# Substitutions in a minibinder against an Odoribacteraceae sigma-24 subunit

The target was an RNA polymerase sigma-24 subunit of the ECF subfamily from Odoribacteraceae, or possibly one domain of it. Its site was almost entirely helical and mixed hydrophobic surfaces with charged patches.

Target sequence: MIQHASIDDSTLFERITRHDAEAFGIVMRRYAGALYAFAFRIVGDTLAAEDIVQEVFINLWEKRRKLSPGPSLRNFLYLAVRNLSLNHLRMQKNHLAQTNAYLFEQKAGLWVIEEERYRLLSEAIKQLPPRTATVIGYSCDGLSQEEIARKMGITVATVKLLKSHGIQKLKKILGPLSFLLVMMK

Starting binder, 68 residues with three helices: MSFSDFEIFERRVLSKNFMIRFIKKLAKRAEKKFYNSSTNGGDGSIDEVEDLIELLEIFLKFFKKNKK

A model of the two together, with the target as the first chain:
């Protein structure tokens, strides 16, 4: 369980090309949630988003020896979801969906993948003590320290301590650049 | 989408309903490959069907781990 979270993507993909089902499972667990959220942001439909993510993983497995994702399996997966999501919109018979597909395609290289920020934060938060993780999550959702204290039934002083401790641990877990990318909006 | 909304989405992936739909999708894809195999003499499509069965086993394992 813990060792799965530590393995980098390039190692996992190399193992997948050698028919390693365990490595494939690690990639699915790592990315499926974020890919689903990203697909949903494009297509606006939960069943379509699920179908798109399922199709991406089936295609990755079936074509694993022919694919060359280059240096970034992550970018390959997000691109695959984007492309299937846009195709889904284009195949719909309503003008709004087709207009939305066209507009999204024109902007595809100009947007930040917010779901990947959230994926990285979600992974890092799992390494924090439970109350610390909760304070960090509420802070990312924009709650004030007073609101957090009220929701958790603790003092504002305790919220401040947990937040400070959480930020220090997140900087160590993510490193300075990833921490800035994840925490800065 | 807020971070808390993202966490809800993250938990829904690999839900029971997600896995049922995925299993149906895999079964349909394997059926198509098996049918194409019978028209083409067979050997490559058996490997492809076994490949999809292995993927089904992967998802069943994750369903058991992510069970509520």
């Amino acid at each position: 369980m813990i060792q799965h979270a530590s393995i980098d993507d390039s190692t996992l993909f190399e193992r997948i090309t050698r028919h390693d089902a365990e490595a494939f499972g690690i990639v699915m667990r790592r990315y499926a949630g974020a890919l689903y959220a990203f697909a949903f942001r494009i297509v606006g439909d939960t069943l379509a988003a699920e179908d798109i993510v399922q199709e991406v993983f089936i295609n990755l497995w079936e074509k694993r020896r022919k694919l060359s994702p280059g240096p970034s399996l992550r970018n390959f997966l997000y691109l695959a979801v984007r492309n299937l999501s846009l195709n889904h919109l284009r195949m719909q018979k309503n003008h709004l969906a087709q207009t939305n597909a066209y507009l999204f395609e024109q902007k595809a290289g100009l947007w930040v993948i917010e779901e990947e920020r959230y994926r990285l934060l979600s992974e890092a938060i799992k390494q924090l003590p439970p109350r610390t993780a909760t304070v960090i999550g509420y802070s990312c959702d924009g709650l004030s320290q007073e609101e957090i204290a009220r929701k958790m039934g603790i003092t504002v002083a305790t919220v401040k301590l947990l937040k400070s401790h959480g930020i220090q641990k997140l900087k160590k877990i993510l490193g300075p650049l990833s921490f800035l990318l994840v925490m800065m909006k | 989408m807020s971070f808390s909304d993202f966490e809800i989405f993250e938990r829904r992936v690999l839900s029971k309903n997600f896995m049922i739909r995925f299993i149906k999708k895999l079964a349909k894809r394997a059926e198509k490959k098996f049918y194409n195999s019978s028209t083409n003499g067979g050997d490559g499509s058996i490997d492809e069907v076994e490949d999809l069965i292995e993927l089904l086993e992967i998802f069943l394992k994750f369903f058991k781990k992510n069970k509520k």

All structures and outcomes were computed predictions, and nothing was measured in the laboratory. Each design was built on the current lead, the best binder up to that point, and compared with it. Substitutions always refer to the binder.

## Hydrophobic contacts across the three helices

Design 1 introduced F18I/L55V into the starting binder. In helix 2, binder F18 had rested on target E50 and Q54; in helix 3, binder L55 had touched target F24, I58 and W61. The result was a predicted loss. The isoleucine kept its backbone hydrogen bond to target Q54 but packed only against E50, and the valine made no stable contact. Reduced packing at either position could have been responsible.

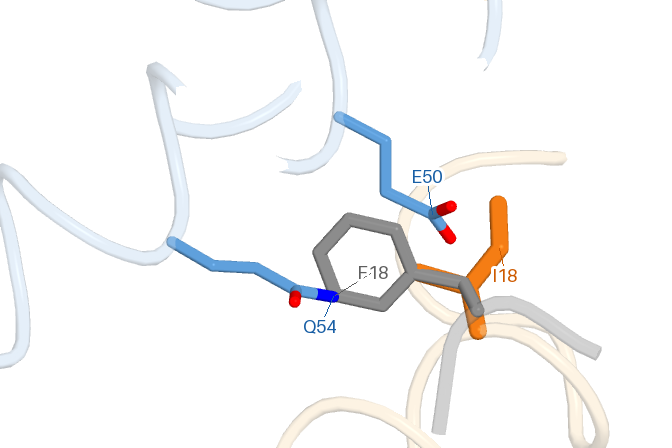
F18I beside target E50 and Q54, with the old side chain in gray, the new one in orange and target residues in blue. The close-ups each come from a single predicted structure, whose polar contacts are dashed; some don't hold up in repeat predictions, and the text doesn't count them.

Design 2 carried V13F in helix 1, where the valine had touched target A32, G33 and Y36. Predicted binding was essentially unchanged, and the substitution was not kept. The ring exchanged target G33 for V53, suggesting room for a larger side chain but little benefit from one.

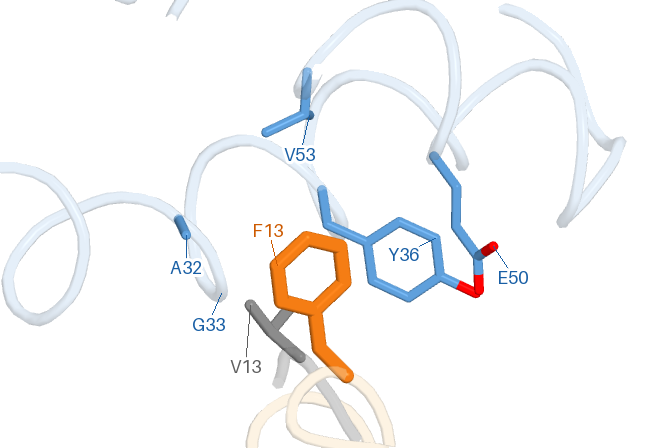
V13F with target A32, G33, Y36, E50 and V53.

Design 3, F6S/F18K, replaced a helix 1 ring lying against target A34, A37, Y118 and R119, and the helix 2 ring on target E50 and Q54. A large predicted loss followed. The binder could not be placed reliably, so its new contacts were unknown. Removing both aromatic surfaces probably cost too much packing.

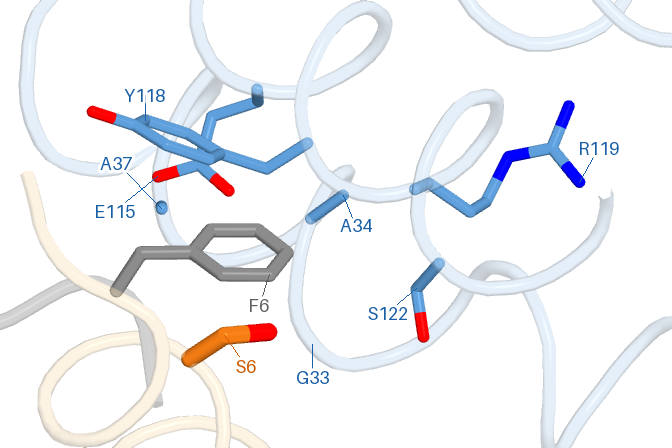
F6S near target A34, A37, Y118 and R119.

## Helix 2 and the acidic patch

Design 4 combined F6V/R29K, changing the same helix 1 ring and a helix 2 arginine that formed salt bridges with target E55 and E62, hydrogen-bonded to N59 and touched I58. It was a poorer predicted binder. The valine only grazed target Y118, the lysine retained just target E55 and I58, and binder S4 lost its hydrogen bonds to target D141. Either the missing ring or lysine's more limited hydrogen bonding may have contributed.

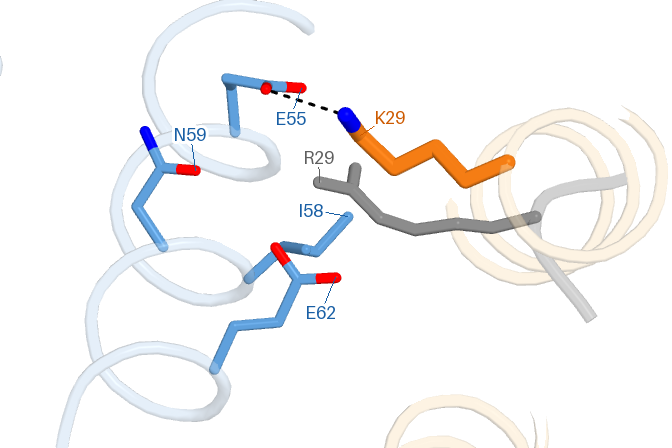
R29K with target E55, I58, N59 and E62.

In design 5, K25V removed a helix 2 lysine that paired with target D51 and E55 and lay along Q54 and I58. The prediction hardly moved, so the starting binder remained the current lead. The valine merely brushed target Q54 and I58, but binder R21 formed a salt bridge with target D51, which may have compensated.

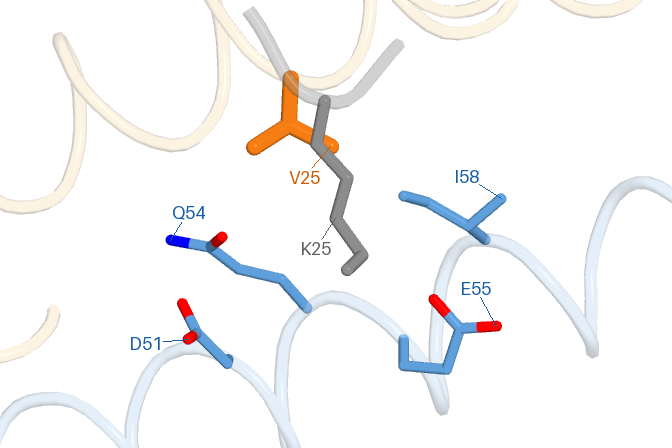
K25V with target D51, Q54, E55 and I58.

## The aromatic face of helix 1

Design 6, F3Y/F6Y/F9Y, added a hydroxyl to three rings. Binder F3 had touched target Y118, L121, S122, I125 and G137; binder F6 lay by target A34 and Y118; and binder F9 covered target Y36, A37 and F40. This produced a predicted gain and became the current lead. Binder Y3 additionally reached target C140, binder Y6 added target G33 and S122, and binder Y9 kept the same partners. Binder E10 also gained a salt bridge with target K126. Tyrosine apparently preserved the ring packing while extending its reach, although no single substitution could be credited.

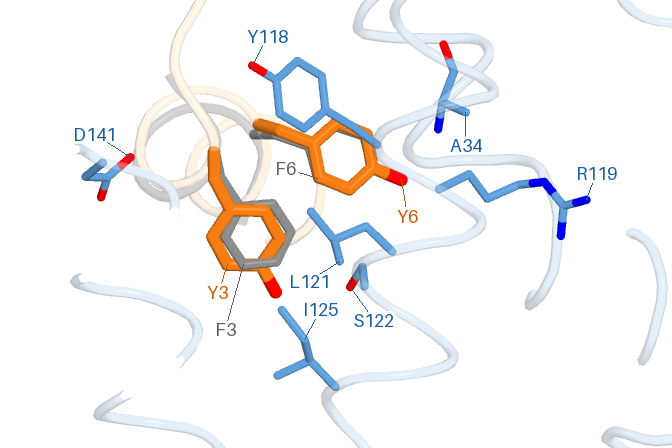
F3Y and F6Y with target A34, Y118, R119, L121, S122, I125 and D141.

Design 7 made Y3N/R29H, altering the tyrosine lodged among target L121, I125 and C140 and the arginine paired with target E55 and E62. The predicted loss was large. The asparagine had no persistent contact, and neighboring binder M1 and S4 lost backbone hydrogen bonds to the target. The histidine hydrogen-bonded to target E55 but formed no salt bridge. A loosened N-terminus and weaker charge pairing were both plausible causes.

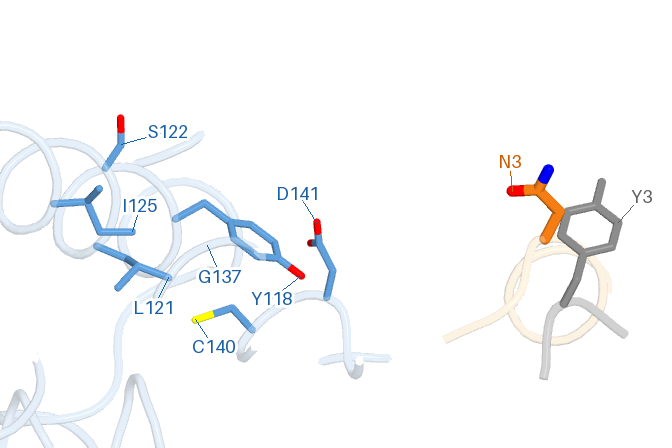
Y3N with target Y118, L121, I125, C140 and D141.

Design 8 was Y9R/D51E. Binder Y9 had covered target Y36, A37 and F40, while binder D51 in helix 3 had hydrogen-bonded to target W61 and paired with R64. It was a much poorer predicted binder. The arginine gained a salt bridge with target E115 but left F40; the glutamate gained one with target R65 but lacked the side-chain hydrogen bond to W61. The extra charge pairs seemingly did not repay those losses.

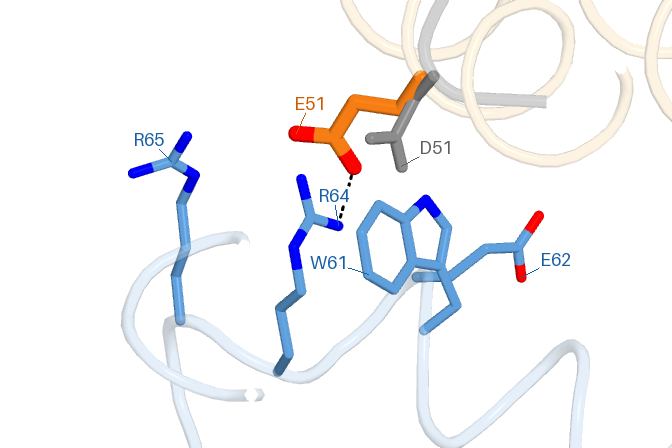
D51E with target W61, E62, R64 and R65.

Design 9, Y3I/V13F/N36K, changed the tyrosine spanning target Y118 and C140, the valine by target A32 and Y36, and a helix 2 asparagine without a regular target partner. Predicted binding fell sharply. The isoleucine packed only against target L121 and I125, the phenylalanine met target M28 and A32, and the lysine stayed off the interface. Since V13F alone had been neutral, the smaller side chain at binder position 3 was a likely but unproven cause.

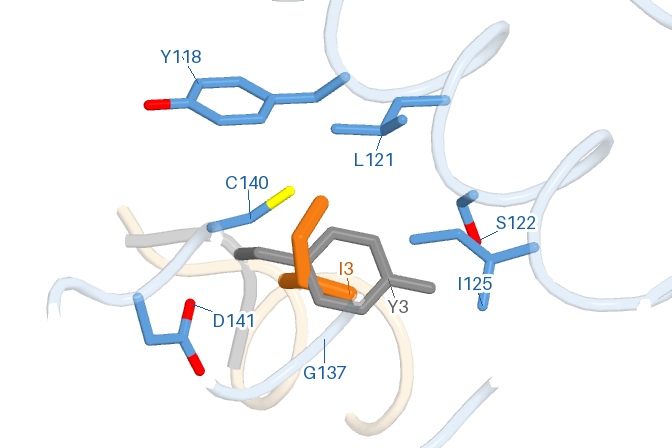
Y3I with target Y118, L121, I125, C140 and D141.

In design 10, Y3T/F59E replaced the same tyrosine and a helix 3 phenylalanine resting on target M28. The outcome was a large predicted loss, with no dependable model of the complex. Threonine was probably too short to replace the ring, and glutamate may have put a charge against a nonpolar surface.

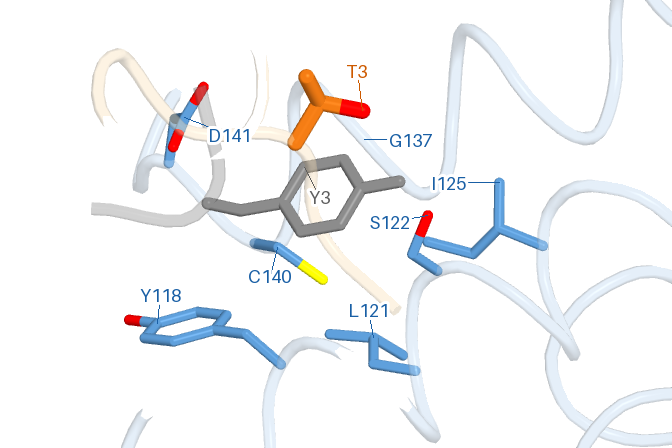
Y3T, overlaid on the current lead's pose, with target Y118, L121, I125 and C140.

## Helix 3 and the neighboring surface

Design 11 carried F22M/K65L. Binder F22 in helix 2 had touched target Q54 and I58, and binder K65 in helix 3 had skimmed target R29. There was no appreciable predicted change, and neither substitution was retained. The flexible methionine added target M28 and F57, while the leucine found no lasting partner. Losses elsewhere, including the hydrogen bond from binder R12 to target Y36, may have offset the added packing.

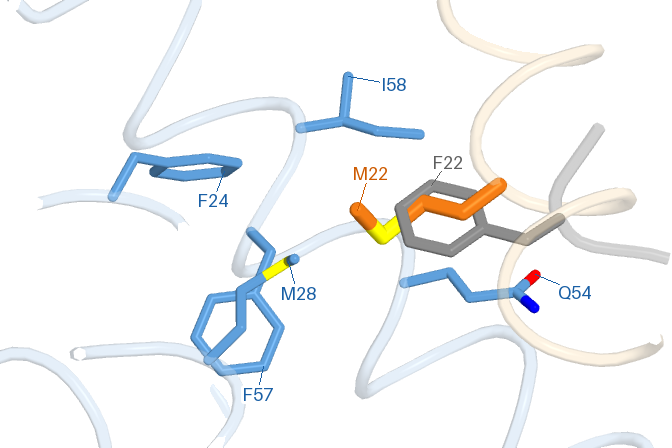
F22M with target F24, M28, Q54, F57 and I58.

Design 12 placed N66M in the loop after helix 3, where the asparagine had made marginal contact with target R29. It was a better predicted binder and became the current lead. The methionine itself had no stable target contact, so its contacts did not explain the gain. An indirect adjustment was possible, since binder F22, F59 and F62 gained packing against target M28, F24 and G25, respectively, although some other contacts were lost.

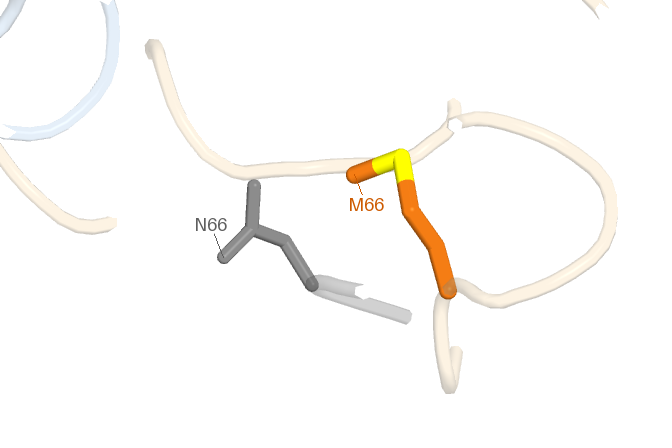
N66M, with the previous binder overlaid on the new pose and no target residue near enough to draw.

Design 13 introduced R12Y/L55Y. Binder R12 in helix 1 had lain along target Y36 and T46 and formed a salt bridge with E50; binder L55 had touched target F24 and W61. A large predicted loss resulted. Binder Y12 kept target Y36 but offered E50 only a hydrogen bond, and binder Y55 lost target F24. The missing charge, a poorly fitting ring in place of leucine, or both were likely at work.

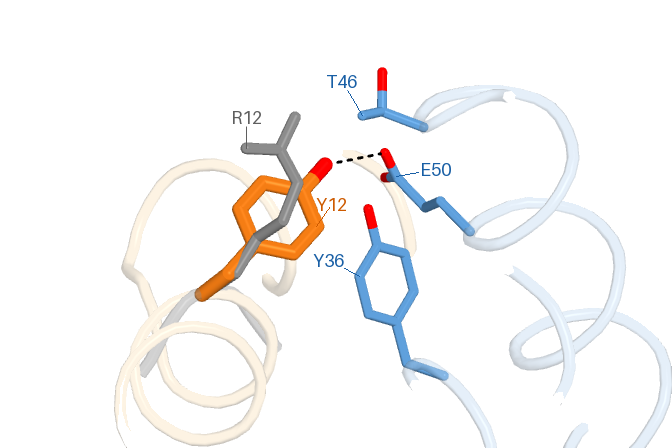
R12Y with target Y36, T46 and E50.

Design 14, F59A/M66L, changed the phenylalanine lying on target F24 and M28 and the loop methionine that lacked a target partner. The pair gave a predicted gain and was carried forward. The alanine made no steady contact and the leucine only grazed target R29, but binder L55 now reached target I58 and binder F62 reached target R29. Removing bulk may have let helix 3 settle differently, though the two substitutions were not separated.

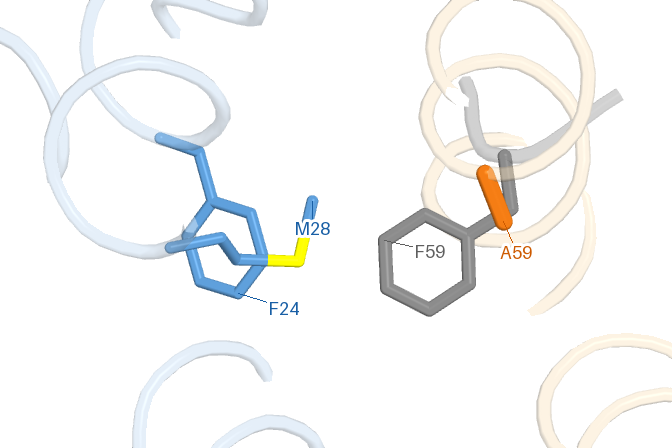
F59A with target F24 and M28.

## The center and margins of the interface

Design 15 combined V13F/K25R/V49I. Binder V13 had touched target A32 and Y36, binder K25 had paired with target D51 and E55, and binder V49 in helix 3 had no consistent target contact. The design was a much poorer predicted binder. Yet the phenylalanine added target G33, E50 and V53, the arginine kept both salt bridges and hydrogen-bonded to target Q54, and the isoleucine remained off the interface. Binder Y6, however, lost its packing on target G33 and its hydrogen bond to the A34 backbone, suggesting that the added bulk disturbed helix 1.

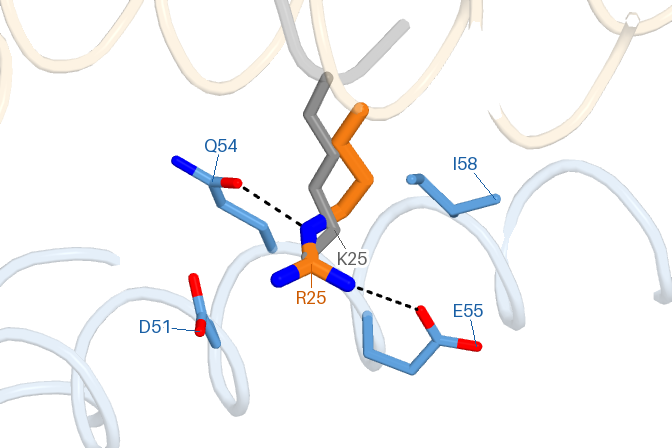
K25R with target D51, Q54, E55 and I58.

Design 16 made F63Y at a helix 3 position with no stable target contact. Predicted binding stayed about level, and the current lead was retained. The tyrosine did not engage the target either, which probably left its hydroxyl with nothing to add.

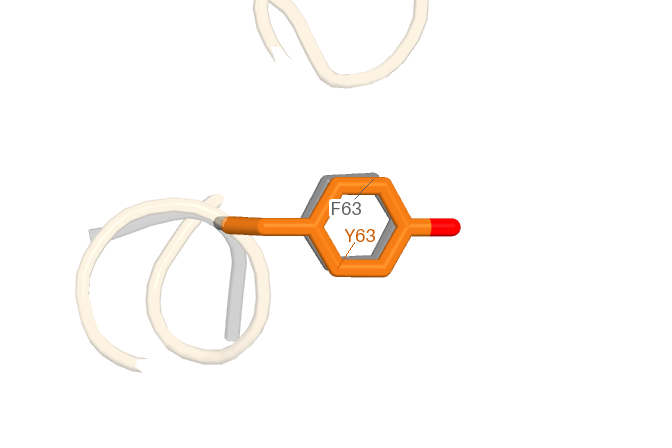
F63Y, with no target residue near enough to draw.

Design 17 was S4K/L14S/F18N. Binder S4 in helix 1 had hydrogen-bonded to target D141, binder L14 in the following loop had touched target R29, and binder F18 had covered target E50, V53 and Q54. This brought a large predicted loss. The lysine kept only the backbone bond to target D141, the serine lost contact, and the asparagine gained a hydrogen bond to target Q54 but packed only against E50. Polar side chains appeared to be poor replacements for the two hydrophobic ones, though S4K may also have contributed.

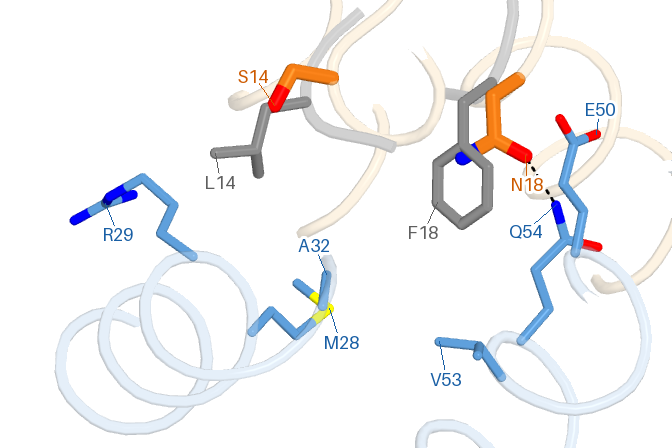
F18N and L14S with target M28, R29, A32, E50, V53 and Q54.

## The whole interface

Design 14 was the best overall and a far better predicted binder than the start, with a confidently modelled interface. It carried F3Y/F6Y/F9Y/F59A/N66L.

Final sequence: MSYSDYEIYERRVLSKNFMIRFIKKLAKRAEKKFYNSSTNGGDGSIDEVEDLIELLEIALKFFKKLKK

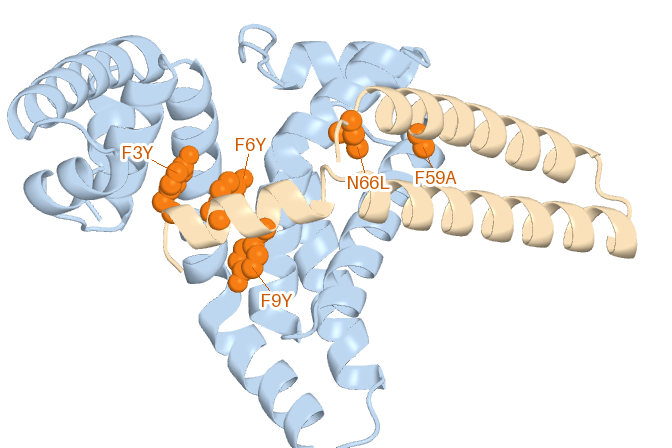
The final complex, with the target in pale blue, the binder in pale orange and side chains that differ from the start as orange spheres.

The predictions favored aromatic rings at binder positions 3, 6 and 9, with tyrosines preferred as a set. These faced target L121, I125 and C140; A34 and Y118; and Y36 and F40, respectively. Binder S4 supplied hydrogen bonds to target D141. In the center, the favored arrangement put binder F18 against target V53 and Q54 and basic binder residues R12, R21, K25 and R29 opposite target E50, D51, E55 and E62, although K25V was tolerated. On helix 3, it placed binder D51 by target W61 and R64, binder L55 and I58 against target F24 and W61, and a small alanine at binder position 59 together with a nonpolar residue at 66.

The changes to avoid, all inferred from combined substitutions, were removing the rings at binder positions 3, 6, 9 or 18, shrinking or enlarging binder L55, and replacing binder R12 or R29. Extra salt bridges or bulk brought no predicted gain when they came at the expense of helix 1's aromatic packing.